Target, nitrogen regulatory protein P-II: MKEIKAFIHRNRISDVVHELKQSGYKYISVVDVLGLLKALSSQEQQYSVDLGTKVVSEVKLELVCDDHQLDDAIDIISRQGRTGQKTAGWIYVTEVEQAIKIDGG

Starting antibody Fv: VH: EVQLVESGGGLVQPGGSLRLSCAASGFPFRDYAMNWVRQAPGKGLEWVGQIQPKRKGYTTHYAESVKGRFTISRDDSKNSLYLQMNSLKTEDTAVYYCARYNNATGSFEYWGQGTTVTVSS VL: DIVMTQTPLSLSVTPGQPASISCKSSQSLETESGTSLLNWVLQKPGQSPQRLIYEASDRYSGVPDRFSGSGSGTDFTLKISRVEAEDVGVYYCMQGYDGITFGQGTKLEIK

Structure prediction before any mutation:
Amino acid sequence: MKEIKAFIHRNRISDVVHELKQSGYKYISVVDVLGLLKALSSQEQQYSVDLGTKVVSEVKLELVCDDHQLDDAIDIISRQGRTGQKTAGWIYVTEVEQAIKIDGG
Amino acid sequence: EVQLVESGGGLVQPGGSLRLSCAASGFPFRDYAMNWVRQAPGKGLEWVGQIQPKRKGYTTHYAESVKGRFTISRDDSKNSLYLQMNSLKTEDTAVYYCARYNNATGSFEYWGQGTTVTVSS
Amino acid sequence: DIVMTQTPLSLSVTPGQPASISCKSSQSLETESGTSLLNWVLQKPGQSPQRLIYEASDRYSGVPDRFSGSGSGTDFTLKISRVEAEDVGVYYCMQGYDGITFGQGTKLEIK
Repeated sequence: MKEIKAFIHRNRISDVVHELKQSGYKYISVVDVLGLLKALSSQEQQYSVDLGTKVVSEVKLELVCDDHQLDDAIDIISRQGRTGQKTAGWIYVTEVEQAIKIDGG
Repeated sequence: EVQLVESGGGLVQPGGSLRLSCAASGFPFRDYAMNWVRQAPGKGLEWVGQIQPKRKGYTTHYAESVKGRFTISRDDSKNSLYLQMNSLKTEDTAVYYCARYNNATGSFEYWGQGTTVTVSS
Repeated sequence: DIVMTQTPLSLSVTPGQPASISCKSSQSLETESGTSLLNWVLQKPGQSPQRLIYEASDRYSGVPDRFSGSGSGTDFTLKISRVEAEDVGVYYCMQGYDGITFGQGTKLEIK
């Protein structure tokens, strides 16, 4: 079982999530983030008064999947996450050692 | 609209060869695993083989009954899947279907109409 | 190879009555997340196969809700709550866990 963490530009999230859902992926979480590091190339950097520096509006996409689902998920995120910039995002993959369902009682 | 159209079926003698084609449209063909499934007259479905997309190295797998005689290939620039059948036997007589496979769900999502292969003297 | 065994191989049902088809695999189809990679396919008379259910219980878009799949691991069931004339055909279970194999098929007829 794998966890995918993808940091992509915010304007790409709807297309990424749409194709993931159409392909049968069910466990998707999305968090809005402000990118302070120069990991993403972006002409859309904005000054944040609260943080006192230039930032990029990013999304952290989290997806947990079975091992056989990993390669297709990476392909979808990579293709749909493109911005035309030199670096449009990063995908990190980690092993999930234990998954425990929390039921509603 | 996803469409898969098989062609190239016909009558062939035992020991002969035949090449089937499947024309795909309505989806990004290069991104999908593609399969051949056959059905002998009055019989059930039998998986024949699979070819993975380029990003998975175009890896092929075959049912034991056809291994060494059949070769699956694809041309992503033409959105086409192929089945080269050599050393044909009477038991290869069947309707041959082209099918699109979803690796994430382990399922066939779309099927073609089929093309008939008859191997007989 | 994973062997898929369907029972019954033939089924005659009065319209409006329920139908149930069993599929058993020679080994577990369950992934680490608890998902079973078991599918149901219908072939109507004179037609090519068409998708019904994936991951044991998920209906494809356009499949009527009178079709339901259940089971996990090695034992699976397809149920039709109220059989209609258009449901006639051969039902196959299929596994996508290790390679690809089909059950023998179950022919559904109206009596």

The site is largely acidic: Asp66 lies in a loop, followed by helical Asp67, Asp71, Asp72 and Asp75. Tyr25 and His68 offer rings to rest against, and Lys26 and Arg79 supply positive charge. Antibody residues are marked heavy or light and numbered sequentially along each chain; unmarked residues are the target's. All structures and binding effects here are computed, not measured, and may be mistaken.

What follows from light p.Ser33Asn, p.Thr35His and p.Glu55Asp? In CDR-L1, light Ser33 hydrogen-bonds to Asp66 and light Thr35 grazes it; in CDR-L2, light Glu55 forms a salt bridge with Lys26.

Prediction: The calculation strongly disfavors this variant and finds no reliable pose. Crowding at Asp66 or a shorter reach toward Lys26 could be responsible.

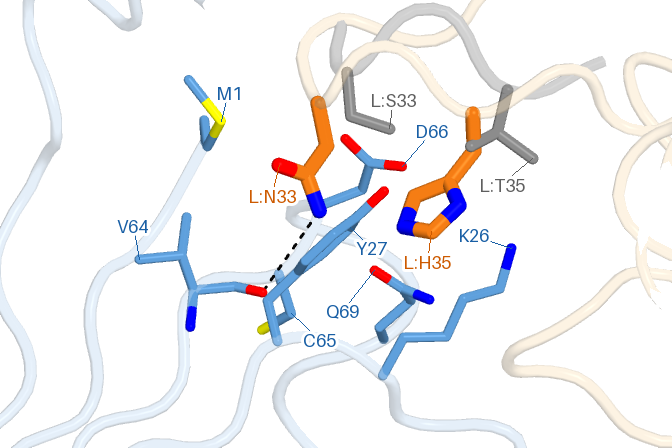
Light p.Ser33Asn and p.Thr35His near Asp66, with old side chains gray, new ones orange and target residues blue. In every panel, a dashed line is a polar contact in that particular model; the discussion ignores those that don't recur across predictions.

What about heavy p.Arg55His with light p.Glu32Tyr? Heavy Arg55, in CDR-H2, pairs with Asp72 and Asp75. Light Glu32 hydrogen-bonds to the backbones of Met1 and Asp67.

Prediction: Predicted affinity falls sharply, and the pose is uncertain. Mostly neutral histidine probably cannot sustain the salt bridges, though the tyrosine may also contribute.

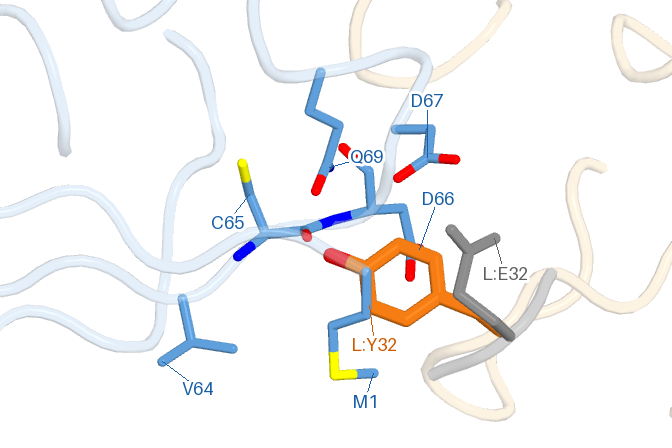
Light p.Glu32Tyr near Met1 and Asp67, overlaid on the earlier pose.

How does heavy p.Ala104His fare? This CDR-H3 alanine rests against Tyr25, while its backbone hydrogen-bonds to His68 and Gln69.

Prediction: Predicted affinity decreases greatly. No dependable pose emerges, suggesting too little room for a histidine ring.

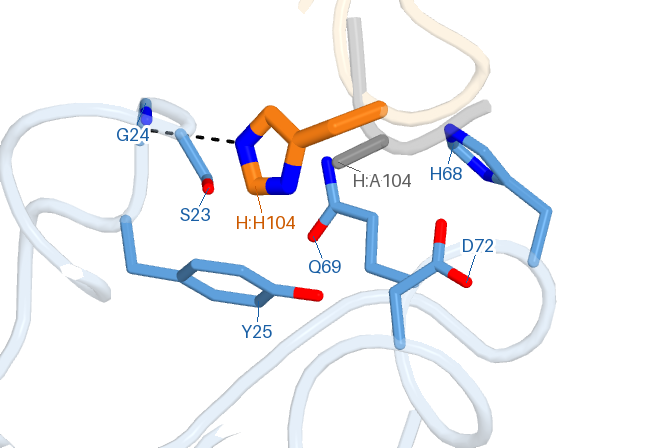
Heavy p.Ala104His beside Tyr25, His68 and Gln69.

And heavy p.Ala104Pro with light p.Glu32Asp and p.Ser33Thr? The original residues touch Tyr25, Met1 and Asp66, respectively.

Prediction: Predicted affinity is essentially unchanged, so the starting design stays. Proline keeps the alanine's contacts and adds Asp72. The shorter aspartate loses Met1, while threonine reaches it and preserves the bonds to Asp66. These compact side chains seem tolerated, at least together.

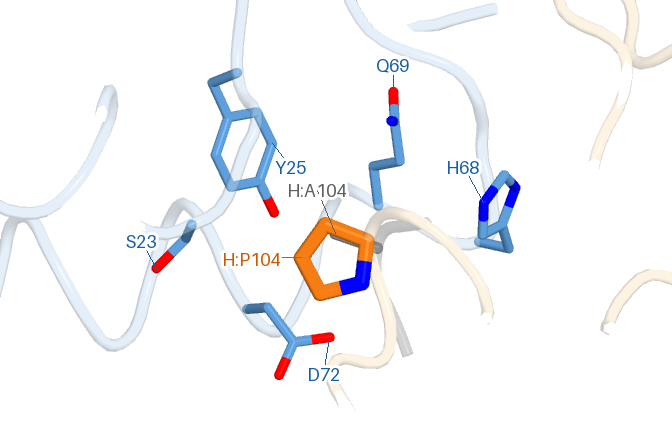
Heavy p.Ala104Pro near Tyr25 and Asp72.

What does light p.Ser33Tyr do? The serine bonds to Asp66 through both backbone and side chain.

Prediction: It is heavily disfavored by the calculation, with no settled pose. Tyrosine retains a hydroxyl, but its bulky ring probably carries that group too far out.

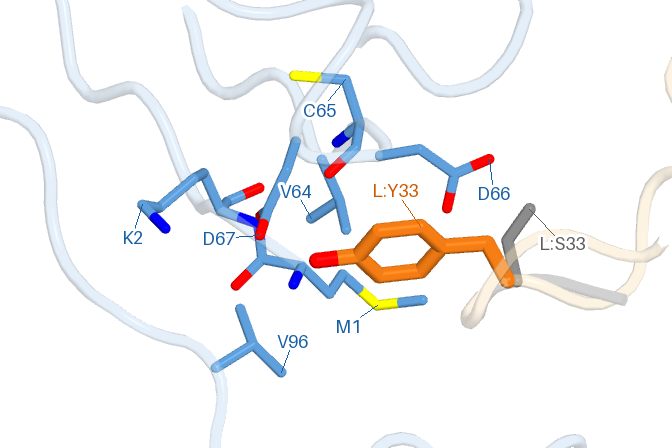
Light p.Ser33Tyr near Met1 and Asp66, overlaid on the earlier pose.

What happens with heavy p.Arg55Lys, where arginine bridges Asp72 and Asp75?

Prediction: Predicted affinity falls, and the placement becomes unreliable. Charge alone appears insufficient; arginine's broad guanidinium group may span two carboxylates better than lysine's amine.

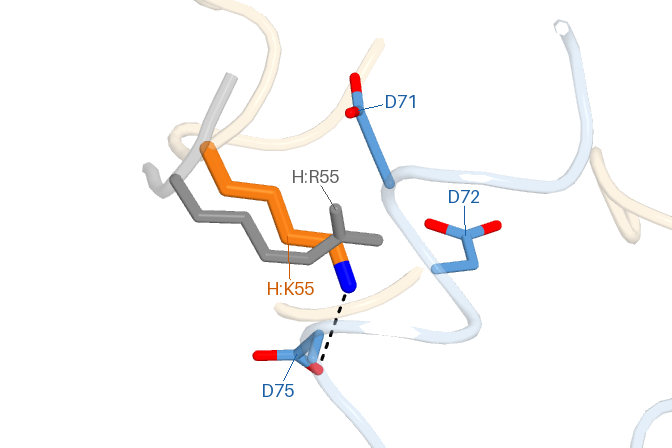
Heavy p.Arg55Lys near Asp72 and Asp75.

How do heavy p.Asp31Asn and p.Asn103Asp combine with light p.Thr31Ser? Heavy Asp31, in CDR-H1, pairs with Arg79 but lies near Asp75. Heavy Asn103 brushes His68 and Asp72, and light Thr31 hydrogen-bonds to Asp66.

Prediction: There is a large decrease in predicted affinity, and no trustworthy pose. New negative charge beside Asp72 is one plausible cause, and losing the Arg79 salt bridge is another.

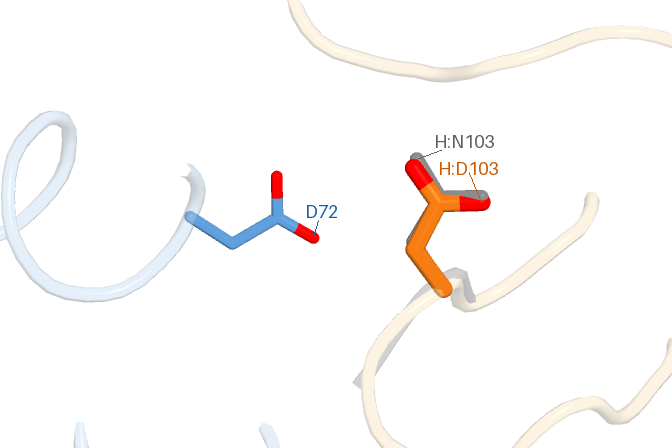
Heavy p.Asn103Asp beside Asp72, overlaid on the earlier pose.

What of heavy p.Asn102Phe and p.Ala104Gly, both in CDR-H3? The asparagine hydrogen-bonds to the Ser23 backbone, and the alanine meets Tyr25.

Prediction: The pair is strongly disfavored by the calculation, which cannot place it reliably. Phenylalanine lacks the bonding amide and glycine lacks the packing methyl, so either loss could matter.

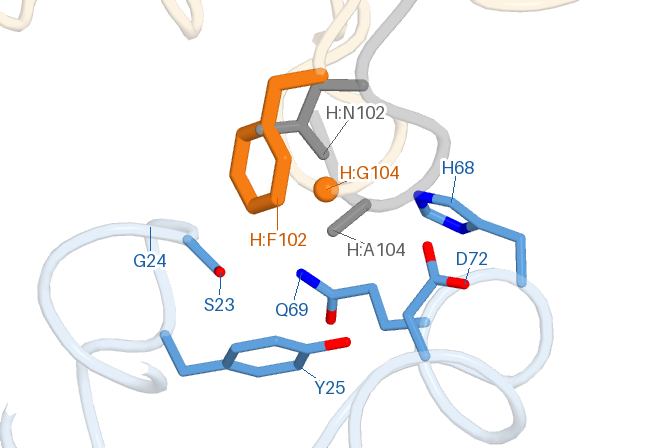
Heavy p.Asn102Phe and p.Ala104Gly near Ser23 and Tyr25.

What comes of heavy p.Asn102Pro with light p.Asp58Ser? The asparagine bonds to Ser23, and the CDR-L2 aspartate forms a salt bridge with Lys26.

Prediction: Predicted affinity falls steeply, leaving the pose unresolved. Both polar contacts are probably lost, and proline may also distort the loop.

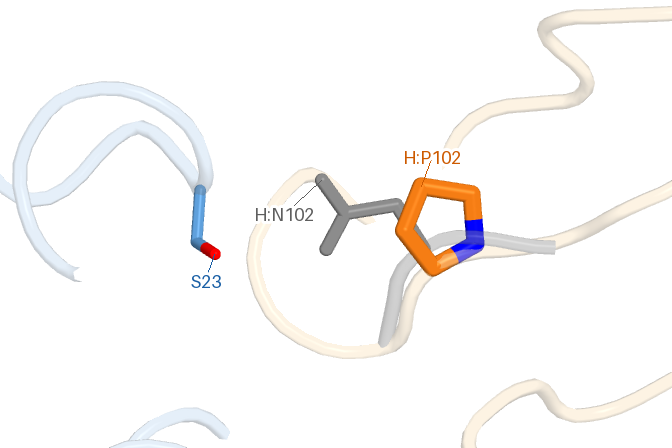
Heavy p.Asn102Pro beside Ser23.

What about heavy p.Asp31Tyr and p.Pro53Tyr? The aspartate sits near both attractive Arg79 and repulsive Asp75; the CDR-H2 proline has no lasting target contact.

Prediction: Predicted affinity rises, making this the best design so far. Heavy Tyr31 lies against Arg79, while heavy Tyr53 touches and hydrogen-bonds to Asp72. Heavy Asn103 also engages Asp72, which heavy Arg55 releases. The gain may reflect reduced repulsion, the new bonds or both. Both tyrosines carry forward.

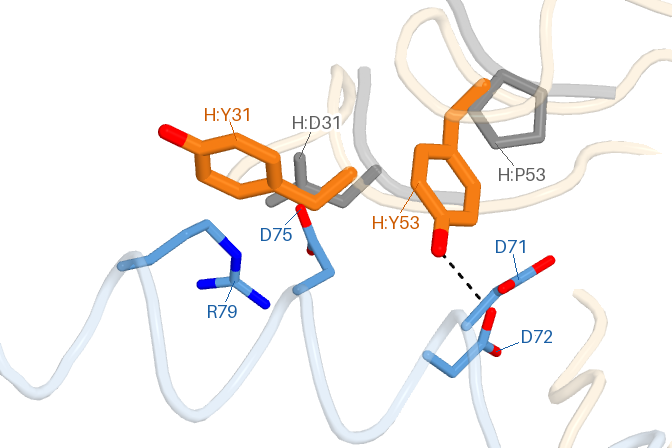
Heavy p.Asp31Tyr and p.Pro53Tyr near Asp72, Asp75 and Arg79.

How do heavy p.Tyr31Glu and p.Tyr53Arg fare, replacing those rings at Arg79 and Asp72?

Prediction: The calculation disfavors them. Heavy Arg53 forms salt bridges with Asp72 and Asp75, but heavy Glu31 returns negative charge beside Asp75, and heavy Asn103 loses Asp72. These costs apparently outweigh the new bridges.

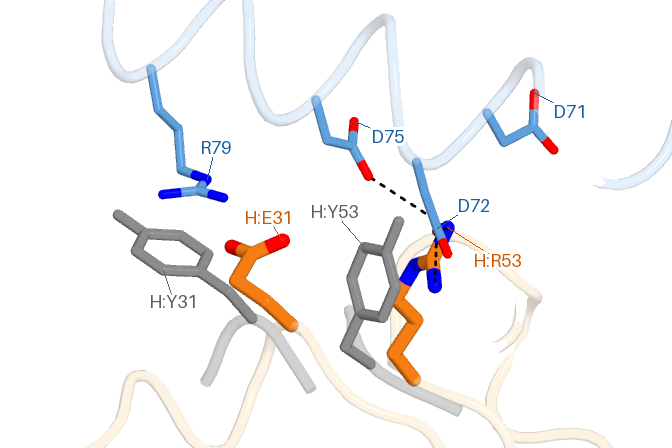
Heavy p.Tyr31Glu and p.Tyr53Arg near Asp72, Asp75 and Arg79.

What follows from heavy p.Tyr53His and p.Arg55Lys with light p.Tyr54Gln? Heavy Tyr53 contacts Asp72, heavy Arg55 pairs with Asp75, and light Tyr54, in the framework, makes no consistent contact.

Prediction: Predicted affinity decreases. Histidine keeps the Asp72 hydrogen bond without the packing, lysine keeps the Asp75 bridge, and glutamine gains no contact. Lost packing may explain this, although an indirect framework effect is possible.

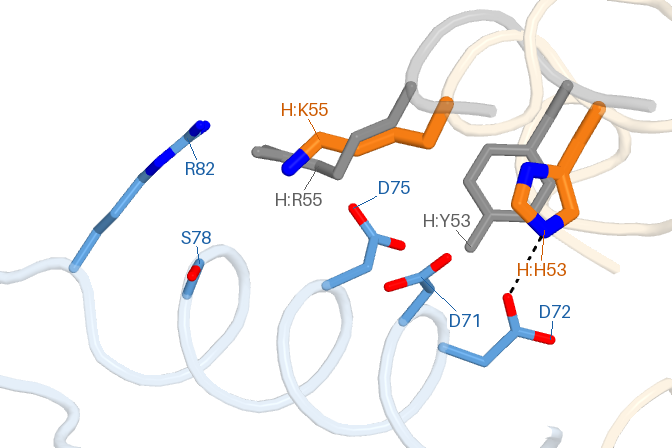
Heavy p.Tyr53His and p.Arg55Lys near Asp72 and Asp75.

What does heavy p.Lys56Arg do? This CDR-H2 lysine forms a salt bridge with Asp72.

Prediction: The replacement is favored by the calculation and joins the best design so far. Arginine keeps the bridge, lies against Asp71 and hydrogen-bonds to the His68 backbone. Its longer reach and extra donors probably let it serve several partners.

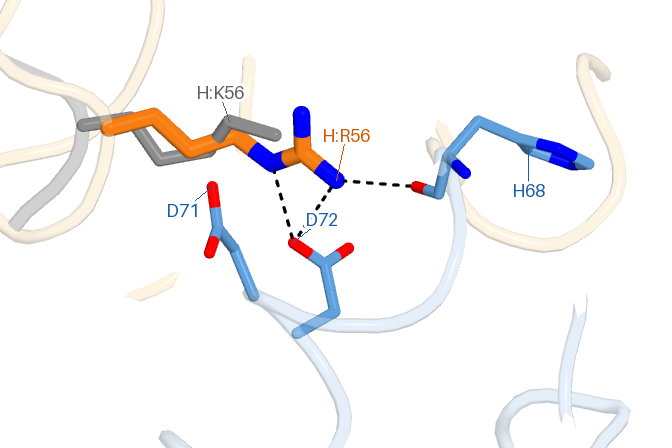
Heavy p.Lys56Arg beside His68, Asp71 and Asp72.

And light p.Glu32His with p.Ser33Arg? The glutamate bonds to the Met1 backbone while sitting near acidic Asp66 and Asp67; the serine bonds to Asp66.

Prediction: Predicted affinity falls greatly, with no credible pose. Although the charge change should suit an acidic patch, close fit and hydrogen bonding may matter more here.

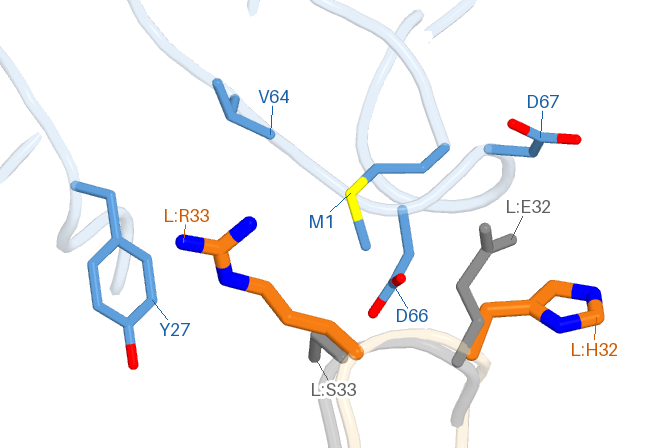
Light p.Glu32His and p.Ser33Arg near Met1, Asp66 and Asp67.

What happens with heavy p.Asn102Asp, at the hydrogen bond to the Ser23 backbone?

Prediction: The calculation strongly disfavors it and leaves the pose in doubt. Aspartate has nearly the same shape but cannot donate a side-chain hydrogen bond. Neither can phenylalanine or proline, suggesting that this position needs a donor.

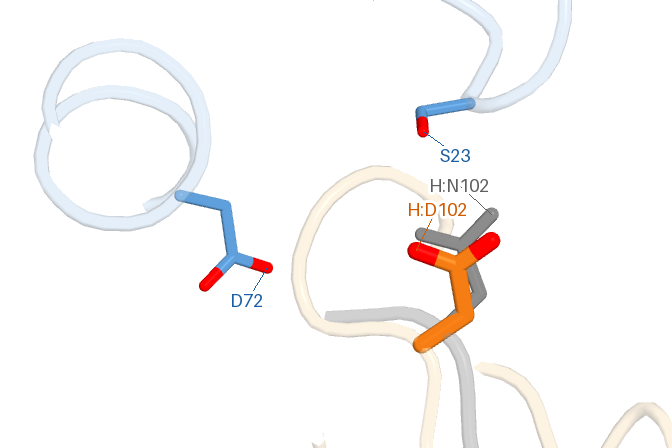
Heavy p.Asn102Asp with Ser23 and Asp72.

What of heavy p.Tyr53Phe and p.Arg55Ser with light p.Leu37Asn? Heavy Tyr53 bonds to Asp72, heavy Arg55 now lies against Ile74 and Asp75, and light Leu37, in CDR-L1, meets His68.

Prediction: Predicted affinity decreases sharply, and no clear pose remains. The likely losses of a hydroxyl bond, positive charge and nonpolar packing cannot be separated.

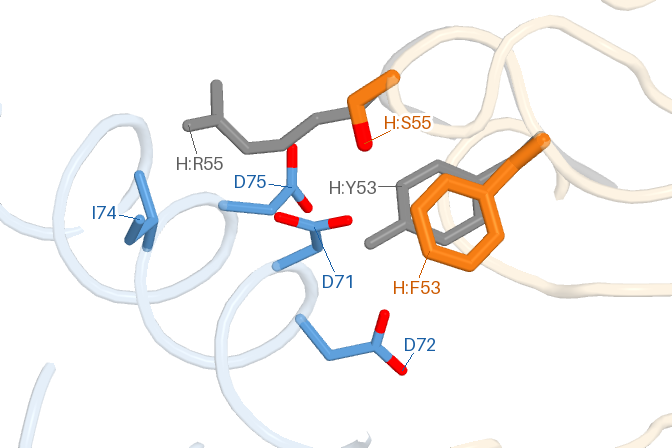
Heavy p.Tyr53Phe and p.Arg55Ser near Asp72, Ile74 and Asp75, overlaid on the earlier pose.

How do heavy p.Tyr31His, p.Tyr32Phe and p.Thr105Val fare? Heavy Tyr31 rests on Arg79, heavy Tyr32 grazes Glu19, and heavy Thr105 brushes Ser23 and Gly24.

Prediction: Predicted affinity increases, and all three are kept. Heavy His31 touches and hydrogen-bonds to both Asp75 and Arg79. Phenylalanine makes no stable contact, valine stays peripheral, and heavy Arg30 now approaches like-charged Arg82. Histidine's ability to donate and accept hydrogen bonds could explain the gain, but no variant isolates it.

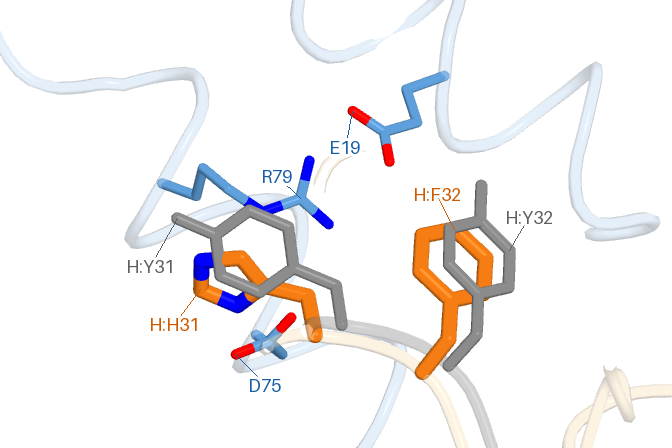
Heavy p.Tyr31His and p.Tyr32Phe near Glu19, Asp75 and Arg79.

The best design overall: VH: EVQLVESGGGLVQPGGSLRLSCAASGFPFRHFAMNWVRQAPGKGLEWVGQIQYKRRGYTTHYAESVKGRFTISRDDSKNSLYLQMNSLKTEDTAVYYCARYNNAVGSFEYWGQGTTVTVSS VL: DIVMTQTPLSLSVTPGQPASISCKSSQSLETESGTSLLNWVLQKPGQSPQRLIYEASDRYSGVPDRFSGSGSGTDFTLKISRVEAEDVGVYYCMQGYDGITFGQGTKLEIK

It carries heavy p.Asp31His, p.Tyr32Phe, p.Pro53Tyr, p.Lys56Arg and p.Thr105Val, with the light chain unchanged. Its predicted affinity is far above the starting design's, and its modelled interface is moderately confident.

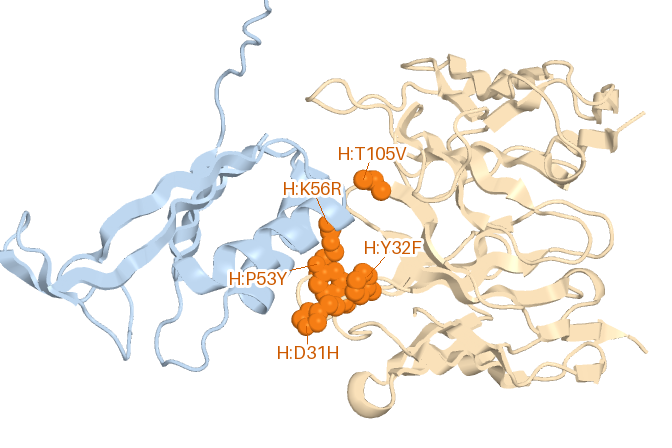
The final complex, with the target pale blue, the antibody pale orange and changed side chains as orange spheres.

What does this target want from a binder? Along the acidic helix, the predictions favor arginines at heavy 55 and 56, with heavy Tyr53 and heavy Asn103 hydrogen-bonding to Asp72. Between Asp75 and Arg79, they favor designs with a polar ring at heavy 31. Near Ser23 and Tyr25, they favor an amide donor at heavy 102 and compact alanine, or possibly proline, at heavy 104. On the light chain, they favor keeping small hydroxyl residues at 31 and 33 for Asp66, Glu32 for Met1, Leu37 for His68, and acids at 55 and 58 for Lys26, though most of these were changed only in combination. They disfavor bulk at light 33 or heavy 104, and designs with acids at heavy 31, 102 or 103.